Designing a small helical binder for a RelE/ParE family toxin

The target is a type II toxin-antitoxin system RelE/ParE family toxin from an unclassified Endozoicomonas, and the starting design is an 89-residue minibinder that lays two helices against it. All structures and binding effects described here come from computation rather than measurement.

Target: MQVIWEIRAEQDLVEYQDYIHQFNPEASIQVVDRIFARLDTLVDQPLTGKPGRIHGTREFAIPDLPWTLIYRMQEVNLIVVVLHHRRKKPFTE

Starting design: QEEEEEEEGAAATAARRRRMRKRWLKRFKRVAEEARETGDIPTMRLVAKIGKPLLAVVRKEEEEEPDEEVEELIEELEEYLELIEEDLQ

Here is the predicted structure of the unmutated complex.
């Protein structure tokens, strides 16, 4: 089973990595590593996530991180649709 | 001696950091290789985009605490990222 990142999820990861990098460059490395490590585990057991709010998706909350992987399965692919953050980002709006 | 305790704490932290860099380099390289071998353009694009700034951090830390294995991994990953960028062009 192969992991595919849709554009929205790709942008989410880039934004989160970029944000963390500004404050703690070492932490940004570790966060990316943990996300990919969880995807490896999820590929092995794709039903570990729960059925998602969006029809046809599943949700997997990443332990100890404020992110949830929202994904779906298509043939032999696990497609990451959204990397959702629990709104821990400071609001300056 | 208190100076020795502080030095040992710093040395342990540095060793842990070096181990984490090696693990990250190896995993990230594996992700990049698999994406390229399977023709996964979105993953290749993601790897190229986030890999360069993160690799710059690793390289800066390696300059301060040189390690032959880390330097070799950095060079291998840099070459592989260049190959991915050429494929994406």
């Amino acid at each position: 089973m192969q992991v595919i990142w849709e554009i929205r999820a790709e942008q989410d990861l880039v934004e989160y990595q970029d944000y963390i990098h500004q404050f703690n460059p070492e932490a940004s490395i570790q966060v990316v590593d943990r996300i990919f490590a969880r995807l490896d585990t999820l590929v092995d057991q794709p039903l570990t996530g729960k059925p998602g709010r969006i029809h046809g998706t599943r949700e997997f909350a990443i332990p100890d991180l404020p992110w949830t992987l929202i994904y779906r399965m298509q043939e032999v692919n696990l497609i990451v649709v959204v990397l959702h953050h629990r709104r821990k980002k400071p609001f300056t709006e | 001696q208190e100076e020795e305790e502080e030095e040992e704490g710093a040395a342990a932290t540095a060793a842990r950091r070096r181990r984490m860099r090696k693990r990250w380099l190896k995993r990230f390289k594996r992700v990049a290789e698999e994406a390229r071998e399977t023709g996964d353009i979105p993953t290749m694009r993601l790897v190229a985009k986030i890999g360069k700034p993160l690799l710059a951090v690793v390289r800066k830390e390696e300059e301060e605490e040189p390690d032959e294995e880390v330097e070799e991994l950095i060079e291998e990953l840099e070459e592989y990222l260049e190959l991915i960028e050429e494929d994406l062009q």

On the binder's first helix, Trp24 rests on the target's Ile29 and Asp33, Phe28 and Val31 cover Phe36, and Arg27 forms salt bridges with Asp33 and Asp40. On its second helix, Leu46 sits against the target's Trp5, Glu10 and Leu13, while Lys49, Ile50, Leu54 and Val57 follow a largely nonpolar strip that includes Val14, Val32 and Ile29. This design is the running best to begin with.

The first trial makes Phe28Asn and Leu46Tyr, which in this binder are predicted to reduce binding. Phe28 had covered the target's Phe36, and Leu46 had fitted against Trp5, Glu10 and Leu13. The variant has no reliable pose, so its contacts cannot be read. Losing a ring at one site or crowding the other could be responsible.

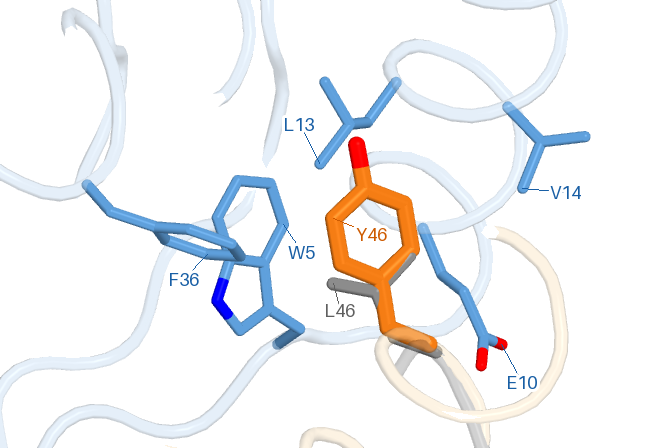
Leu46Tyr laid onto the earlier pose near the target's Trp5, Glu10 and Leu13, with the old side chain gray, the new one orange and target residues blue, as in all close-ups. Here and below, any dashes link polar atoms that lie close in one sampled model; the text counts only contacts that most of the models share.

Next come Trp24Arg and Lys49His, which seem to help predicted binding greatly. Arg24 leaves the target's Ile29 to lie against Gln30 and Asp33. His49 keeps the lysine's contact with the target's Val14 and adds a hydrogen bond to Asp18, while the binder's Arg45 gains a salt bridge to Glu10. Better pairing with this acidic surface may explain the gain, though neither change can be credited alone. Both are carried forward.

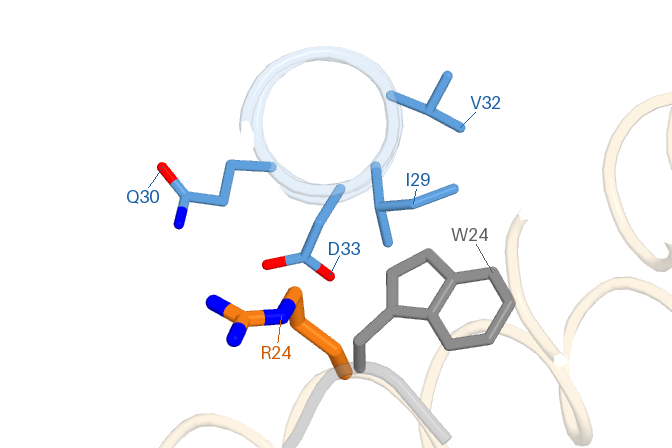
Trp24Arg beside the target's Ile29, Gln30 and Asp33.

In the Arg27Tyr and Arg45His variant, the modelled bond with the target is far weaker than in the running best. Arg27 had bridged the target's Asp33 and Asp40, and Arg45 had paired with Glu10. No dependable pose emerges, plausibly because neither tyrosine nor a mostly neutral histidine replaces the positive charge.

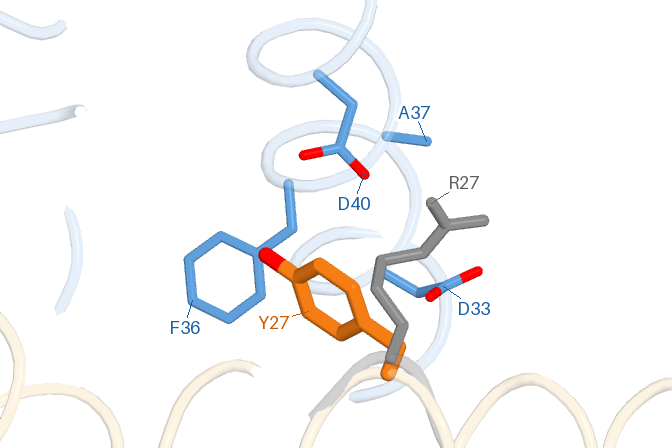
Arg27Tyr laid onto the earlier pose near the target's Asp33, Phe36 and Asp40.

The Arg24Tyr and Asp40Asn substitutions enhance predicted affinity for the target. Tyr24 regains the contact with the target's Ile29 and stays against Asp33. In the binder's loop, Asp40 had only grazed the target's first strand, whereas Asn40 rests on Gln2 and hydrogen bonds to the Val3 backbone. The ring and the neutral amide could each contribute, and both join the running best.

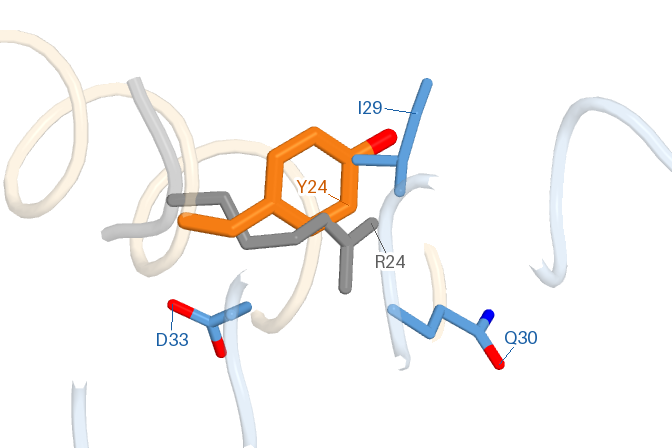
Arg24Tyr beside the target's Ile29, Gln30 and Asp33.

In models of the complex, the Pro42Arg and Val58Thr variant binds less favorably than the running best. Pro42 had lain on the target's Trp5, but Arg42 reaches to Glu6 and Ile7, and Thr58 only brushes Ile29. The binder's Arg45 also stops lying against the target's Glu10, so the start of the second helix may be less well seated.

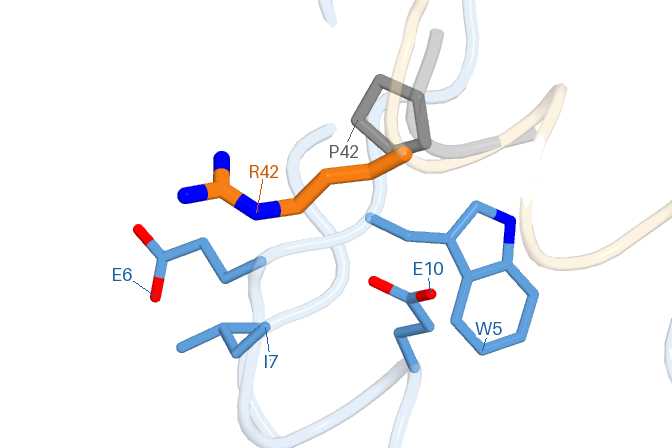
Pro42Arg among the target's Trp5, Glu6, Ile7 and Glu10.

In this binder, Arg17Asp, Arg27His and Phe28Ile together are predicted to reduce binding sharply, and no trustworthy pose is found. Arg17 had been only marginally in contact with the target's Glu26, but an aspartate there could repel it. The variant also gives up the arginine bridging the target's Asp33 and Asp40 and the ring on Phe36, leaving several possible causes.

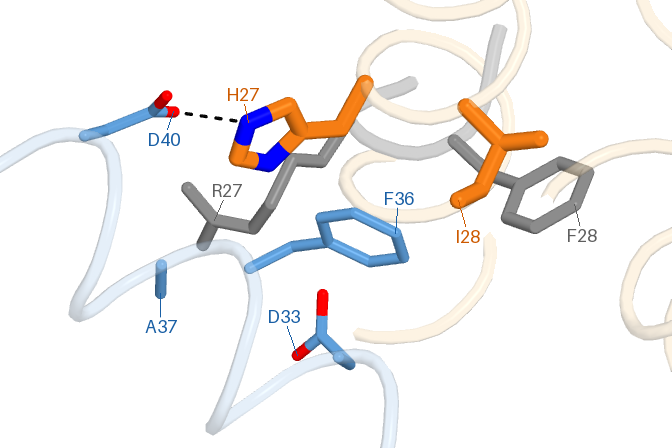
Arg27His and Phe28Ile near the target's Asp33, Phe36 and Asp40.

Arg23Lys, Ile50Arg and Glu61Gln seem to hurt computed binding. Lys23 preserves a salt bridge to the target's Asp33, and Gln61 turns a like-charge approach to Glu26 into a hydrogen bond. Arg50 bonds to the target's Gln17 and Asp18 but abandons Leu13 and Val32, and the binder's His49 loses its own bond to Asp18. The new polar contacts apparently do not repay those losses.

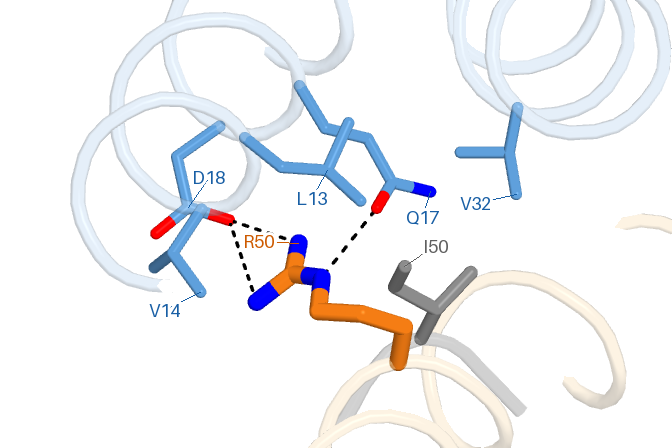
Ile50Arg among the target's Leu13, Gln17, Asp18 and Val32.

With Thr38Asn and Arg45Asn, the predicted bond with the target is much weaker than in the running best. Asn38 retains the threonine's hydrogen bond to the target's Gln2. Asn45, short and uncharged, scarcely reaches the target's Glu10, and the binder's Pro42 comes off Trp5. The missing salt bridge at position 45 is the likeliest explanation.

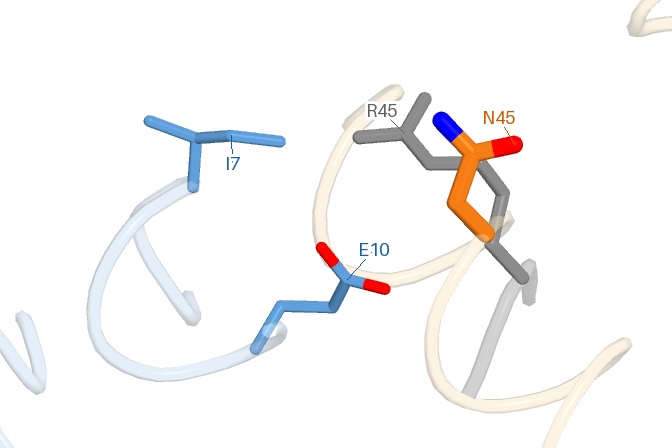
Arg45Asn beside the target's Ile7 and Glu10.

The Tyr24Phe and Glu61Thr substitutions reduce modelled affinity. Locally they look reasonable: Phe24 adds the target's Val32 to Ile29 and Asp33, and Thr61 hydrogen bonds to Glu26. Elsewhere contacts are both gained and lost, including the loss of the binder's His49 bond to Asp18, and they give no clear explanation.

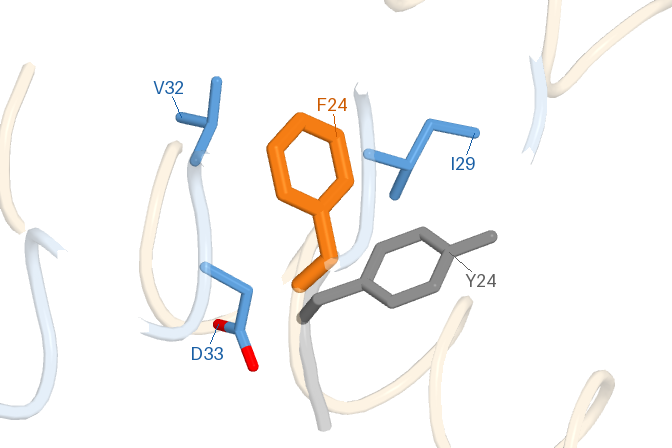
Tyr24Phe beside the target's Ile29, Val32 and Asp33.

In the modelled complex, the Glu4Asn, Met20Arg and Pro53Ala variant binds more favorably than the running best. Neither Asn4 nor Arg20 holds a steady target contact, and Ala53 only skims the target's Gln17, His21 and Ile29, where proline had leaned on His21. The binder's Thr38 and Asn40 trade their hydrogen bonds for packing on the target's Ile4. The benefit may be indirect, from removing a proline within a helix or from adding positive charge near an acidic target. All three changes are kept.

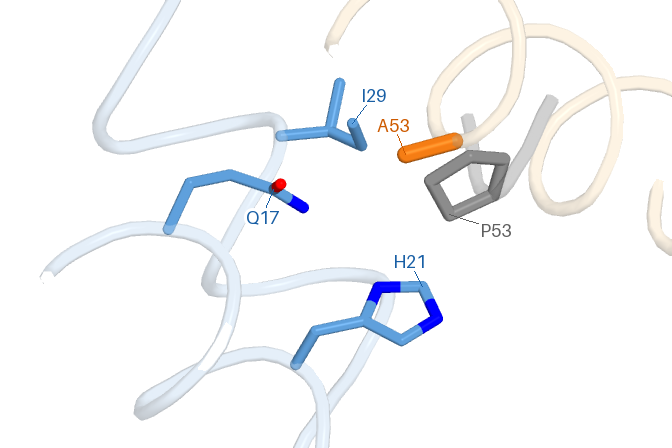
Pro53Ala near the target's Gln17, His21 and Ile29.

In this binder, Arg23His, Tyr24Phe and Glu61Asp are expected to reduce binding. His23 hardly reaches the target's Asp33, with which the arginine had formed a salt bridge. Phe24 keeps the target's Ile29 and Asp33 but loses Gln30, and Asp61 leaves the like-charge approach to Glu26 unresolved. The lost bridge and the lost hydroxyl are both candidates.

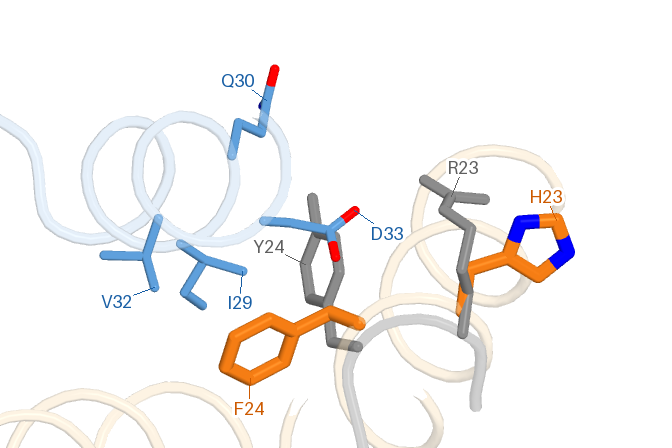
Tyr24Phe and Arg23His near the target's Ile29, Gln30 and Asp33.

Thr38Leu and Leu54Phe also appear to hurt binding in the prediction. The larger side chains find no new partners: Leu38 still lies on the target's Gln2 and Ile4, and Phe54 on Ile29. The binder's Arg23 loses its salt bridge to Asp33, perhaps because the added bulk shifts the fit.

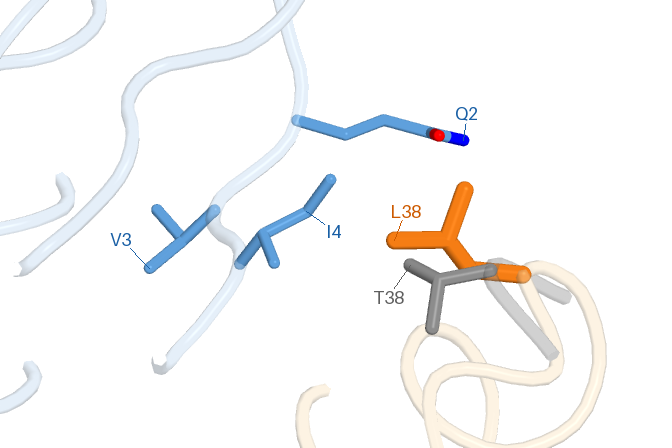
Thr38Leu against the target's Gln2, Val3 and Ile4.

In the Phe28Met, Glu37Leu and Leu46Phe variant, the computed bond with the target is weaker than in the running best. Met28 lets go of the target's Phe36, and Leu37 loses a faint contact with Gln2. Phe46 keeps the leucine's partners and reaches Phe36 as well. However, the binder's Arg45 loses its bridge to Glu10 and its Thr43 loses a hydrogen bond to the Trp5 backbone, suggesting that the ring displaces its neighbors.

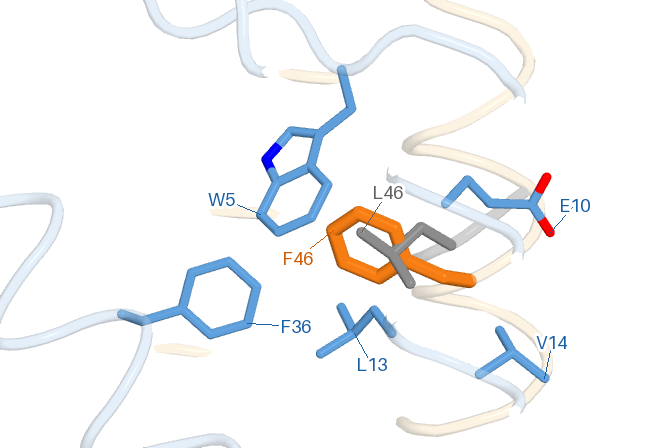
Leu46Phe among the target's Trp5, Glu10, Leu13 and Phe36.

The Arg27Lys, Glu34Pro and Val57Phe substitutions lower predicted affinity. Lys27 holds the target's Asp33 but not Asp40, Phe36 or Ala37, and the binder's Arg30 also loses its bridge to Asp40. Pro34 has no steady contact and may disturb the first helix, while Phe57 merely covers the same target residues as valine, Pro25, Glu26 and Ile29. Charge alone seems not to reproduce the arginine's reach.

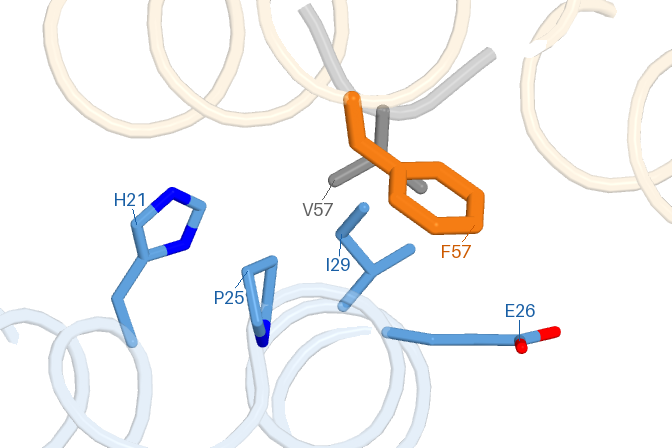
Val57Phe beside the target's Pro25, Glu26 and Ile29.

In models of the complex, the Tyr24Leu, Leu46Phe and Ile50Val variant binds far less favorably than the running best. Leu24 loses the target's Gln30, and Val50 keeps Val32 but drops Gln17. Phe46 again extends to the target's Phe36, and again the binder's Arg45 parts from Glu10. That repetition strengthens the suspicion that a ring at position 46 disrupts the neighboring salt bridge.

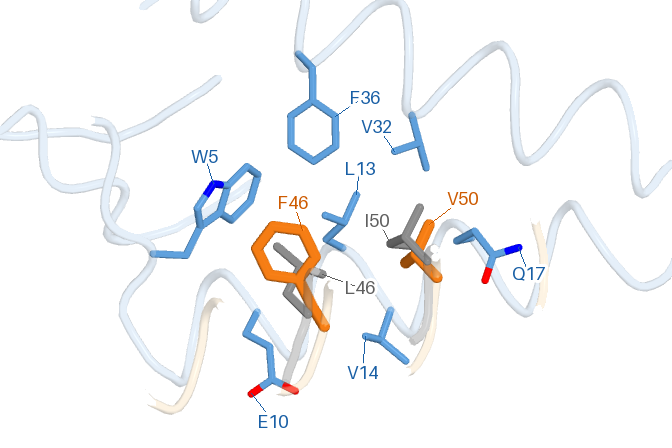
Leu46Phe and Ile50Val near the target's Glu10, Gln17, Val32 and Phe36.

In this binder, Phe28Asn, Glu37Gln and Leu54Ala leave predicted binding about the same, and the running best stays. Asn28 gives up the target's Phe36, Ala54 retains only a light touch on Ile29, and Gln37 remains marginal at Gln2. The binder's Ile50 now reaches Phe36, possibly compensating. This points to Leu46Tyr as the costlier change in the first trial, although the surrounding sequence differs.

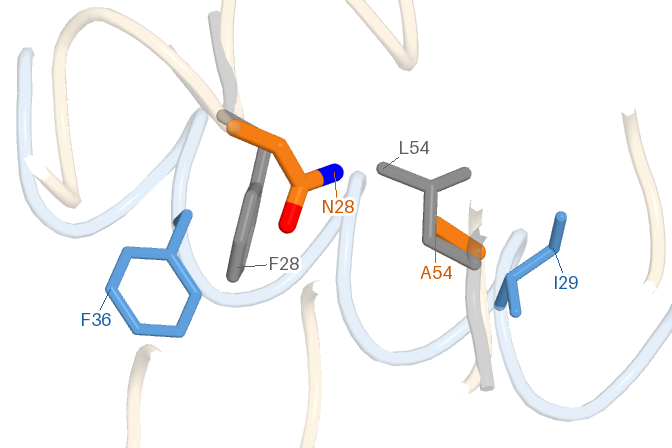
Leu54Ala and Phe28Asn near the target's Ile29 and Phe36.

Arg27Lys, Arg30Tyr and His49Trp seem to hurt predicted binding severely, with no credible pose for the complex. The changes remove both arginines that paired with the target's Asp40 and put a bulky indole where histidine touched Val14 and bonded to Asp18. Weakening both helices' polar contacts at once is a plausible cause.

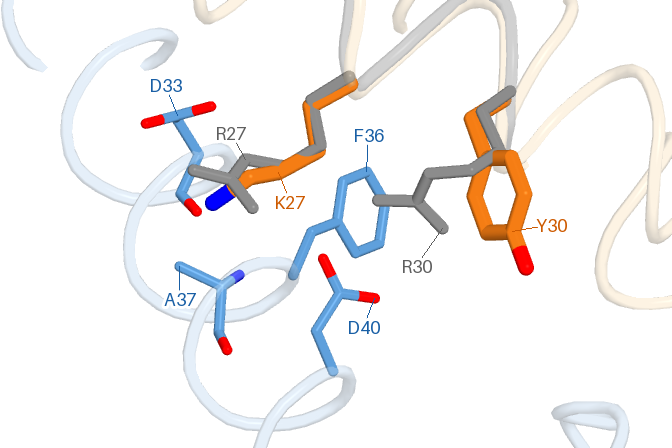
Arg27Lys and Arg30Tyr laid onto the earlier pose near the target's Asp33, Phe36 and Asp40.

The best design overall is the one from the tenth trial, differing from the start by Glu4Asn, Met20Arg, Trp24Tyr, Asp40Asn, Lys49His and Pro53Ala. It is predicted to bind far better than the starting design, and its interface is modelled with confidence.

Final design: QEENEEEEGAAATAARRRRRRKRYLKRFKRVAEEARETGNIPTMRLVAHIGKALLAVVRKEEEEEPDEEVEELIEELEEYLELIEEDLQ

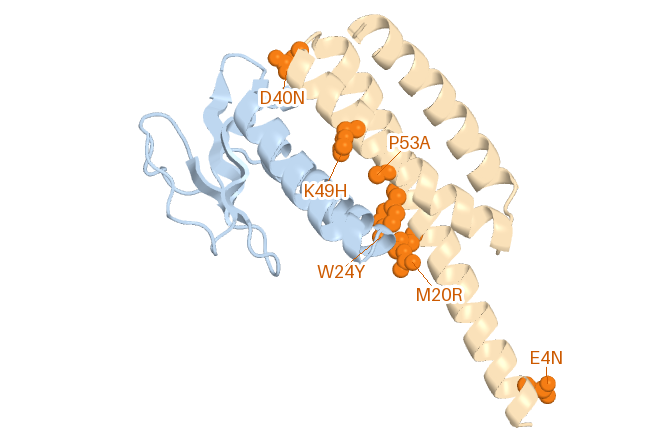
The whole final complex, with the target pale blue, the binder pale orange and the side chains that differ from the start as orange spheres.

The predictions favor a binder that meets this target's acidic residues with arginines: Arg27 spanning the target's Asp33 and Asp40, supported by Arg23 and Arg30, and Arg45 paired with Glu10. Among these sit the binder's Tyr24 on Ile29, Gln30 and Asp33, and its His49 on Val14 and Asp18. The nonpolar patches appear to suit moderate aliphatic side chains, with the binder's Leu46 on Trp5 and Leu13, Ile50 on Val32, Val31 on Phe36 and Val57 on Pro25 and Ile29. Small binder residues, Thr38, Asn40 and Thr43, line the target's first strand, and alanine is the favored option at position 53. The binder's Phe28 and Leu54 look more dispensable.

Since every trial combined changes, these preferences are inferences. They argue against shortening or neutralizing the arginines at binder positions 27 and 45, putting a ring at 46 or a charge at 50, and adding bulk at 38, 54 or 57 where it finds no new partner.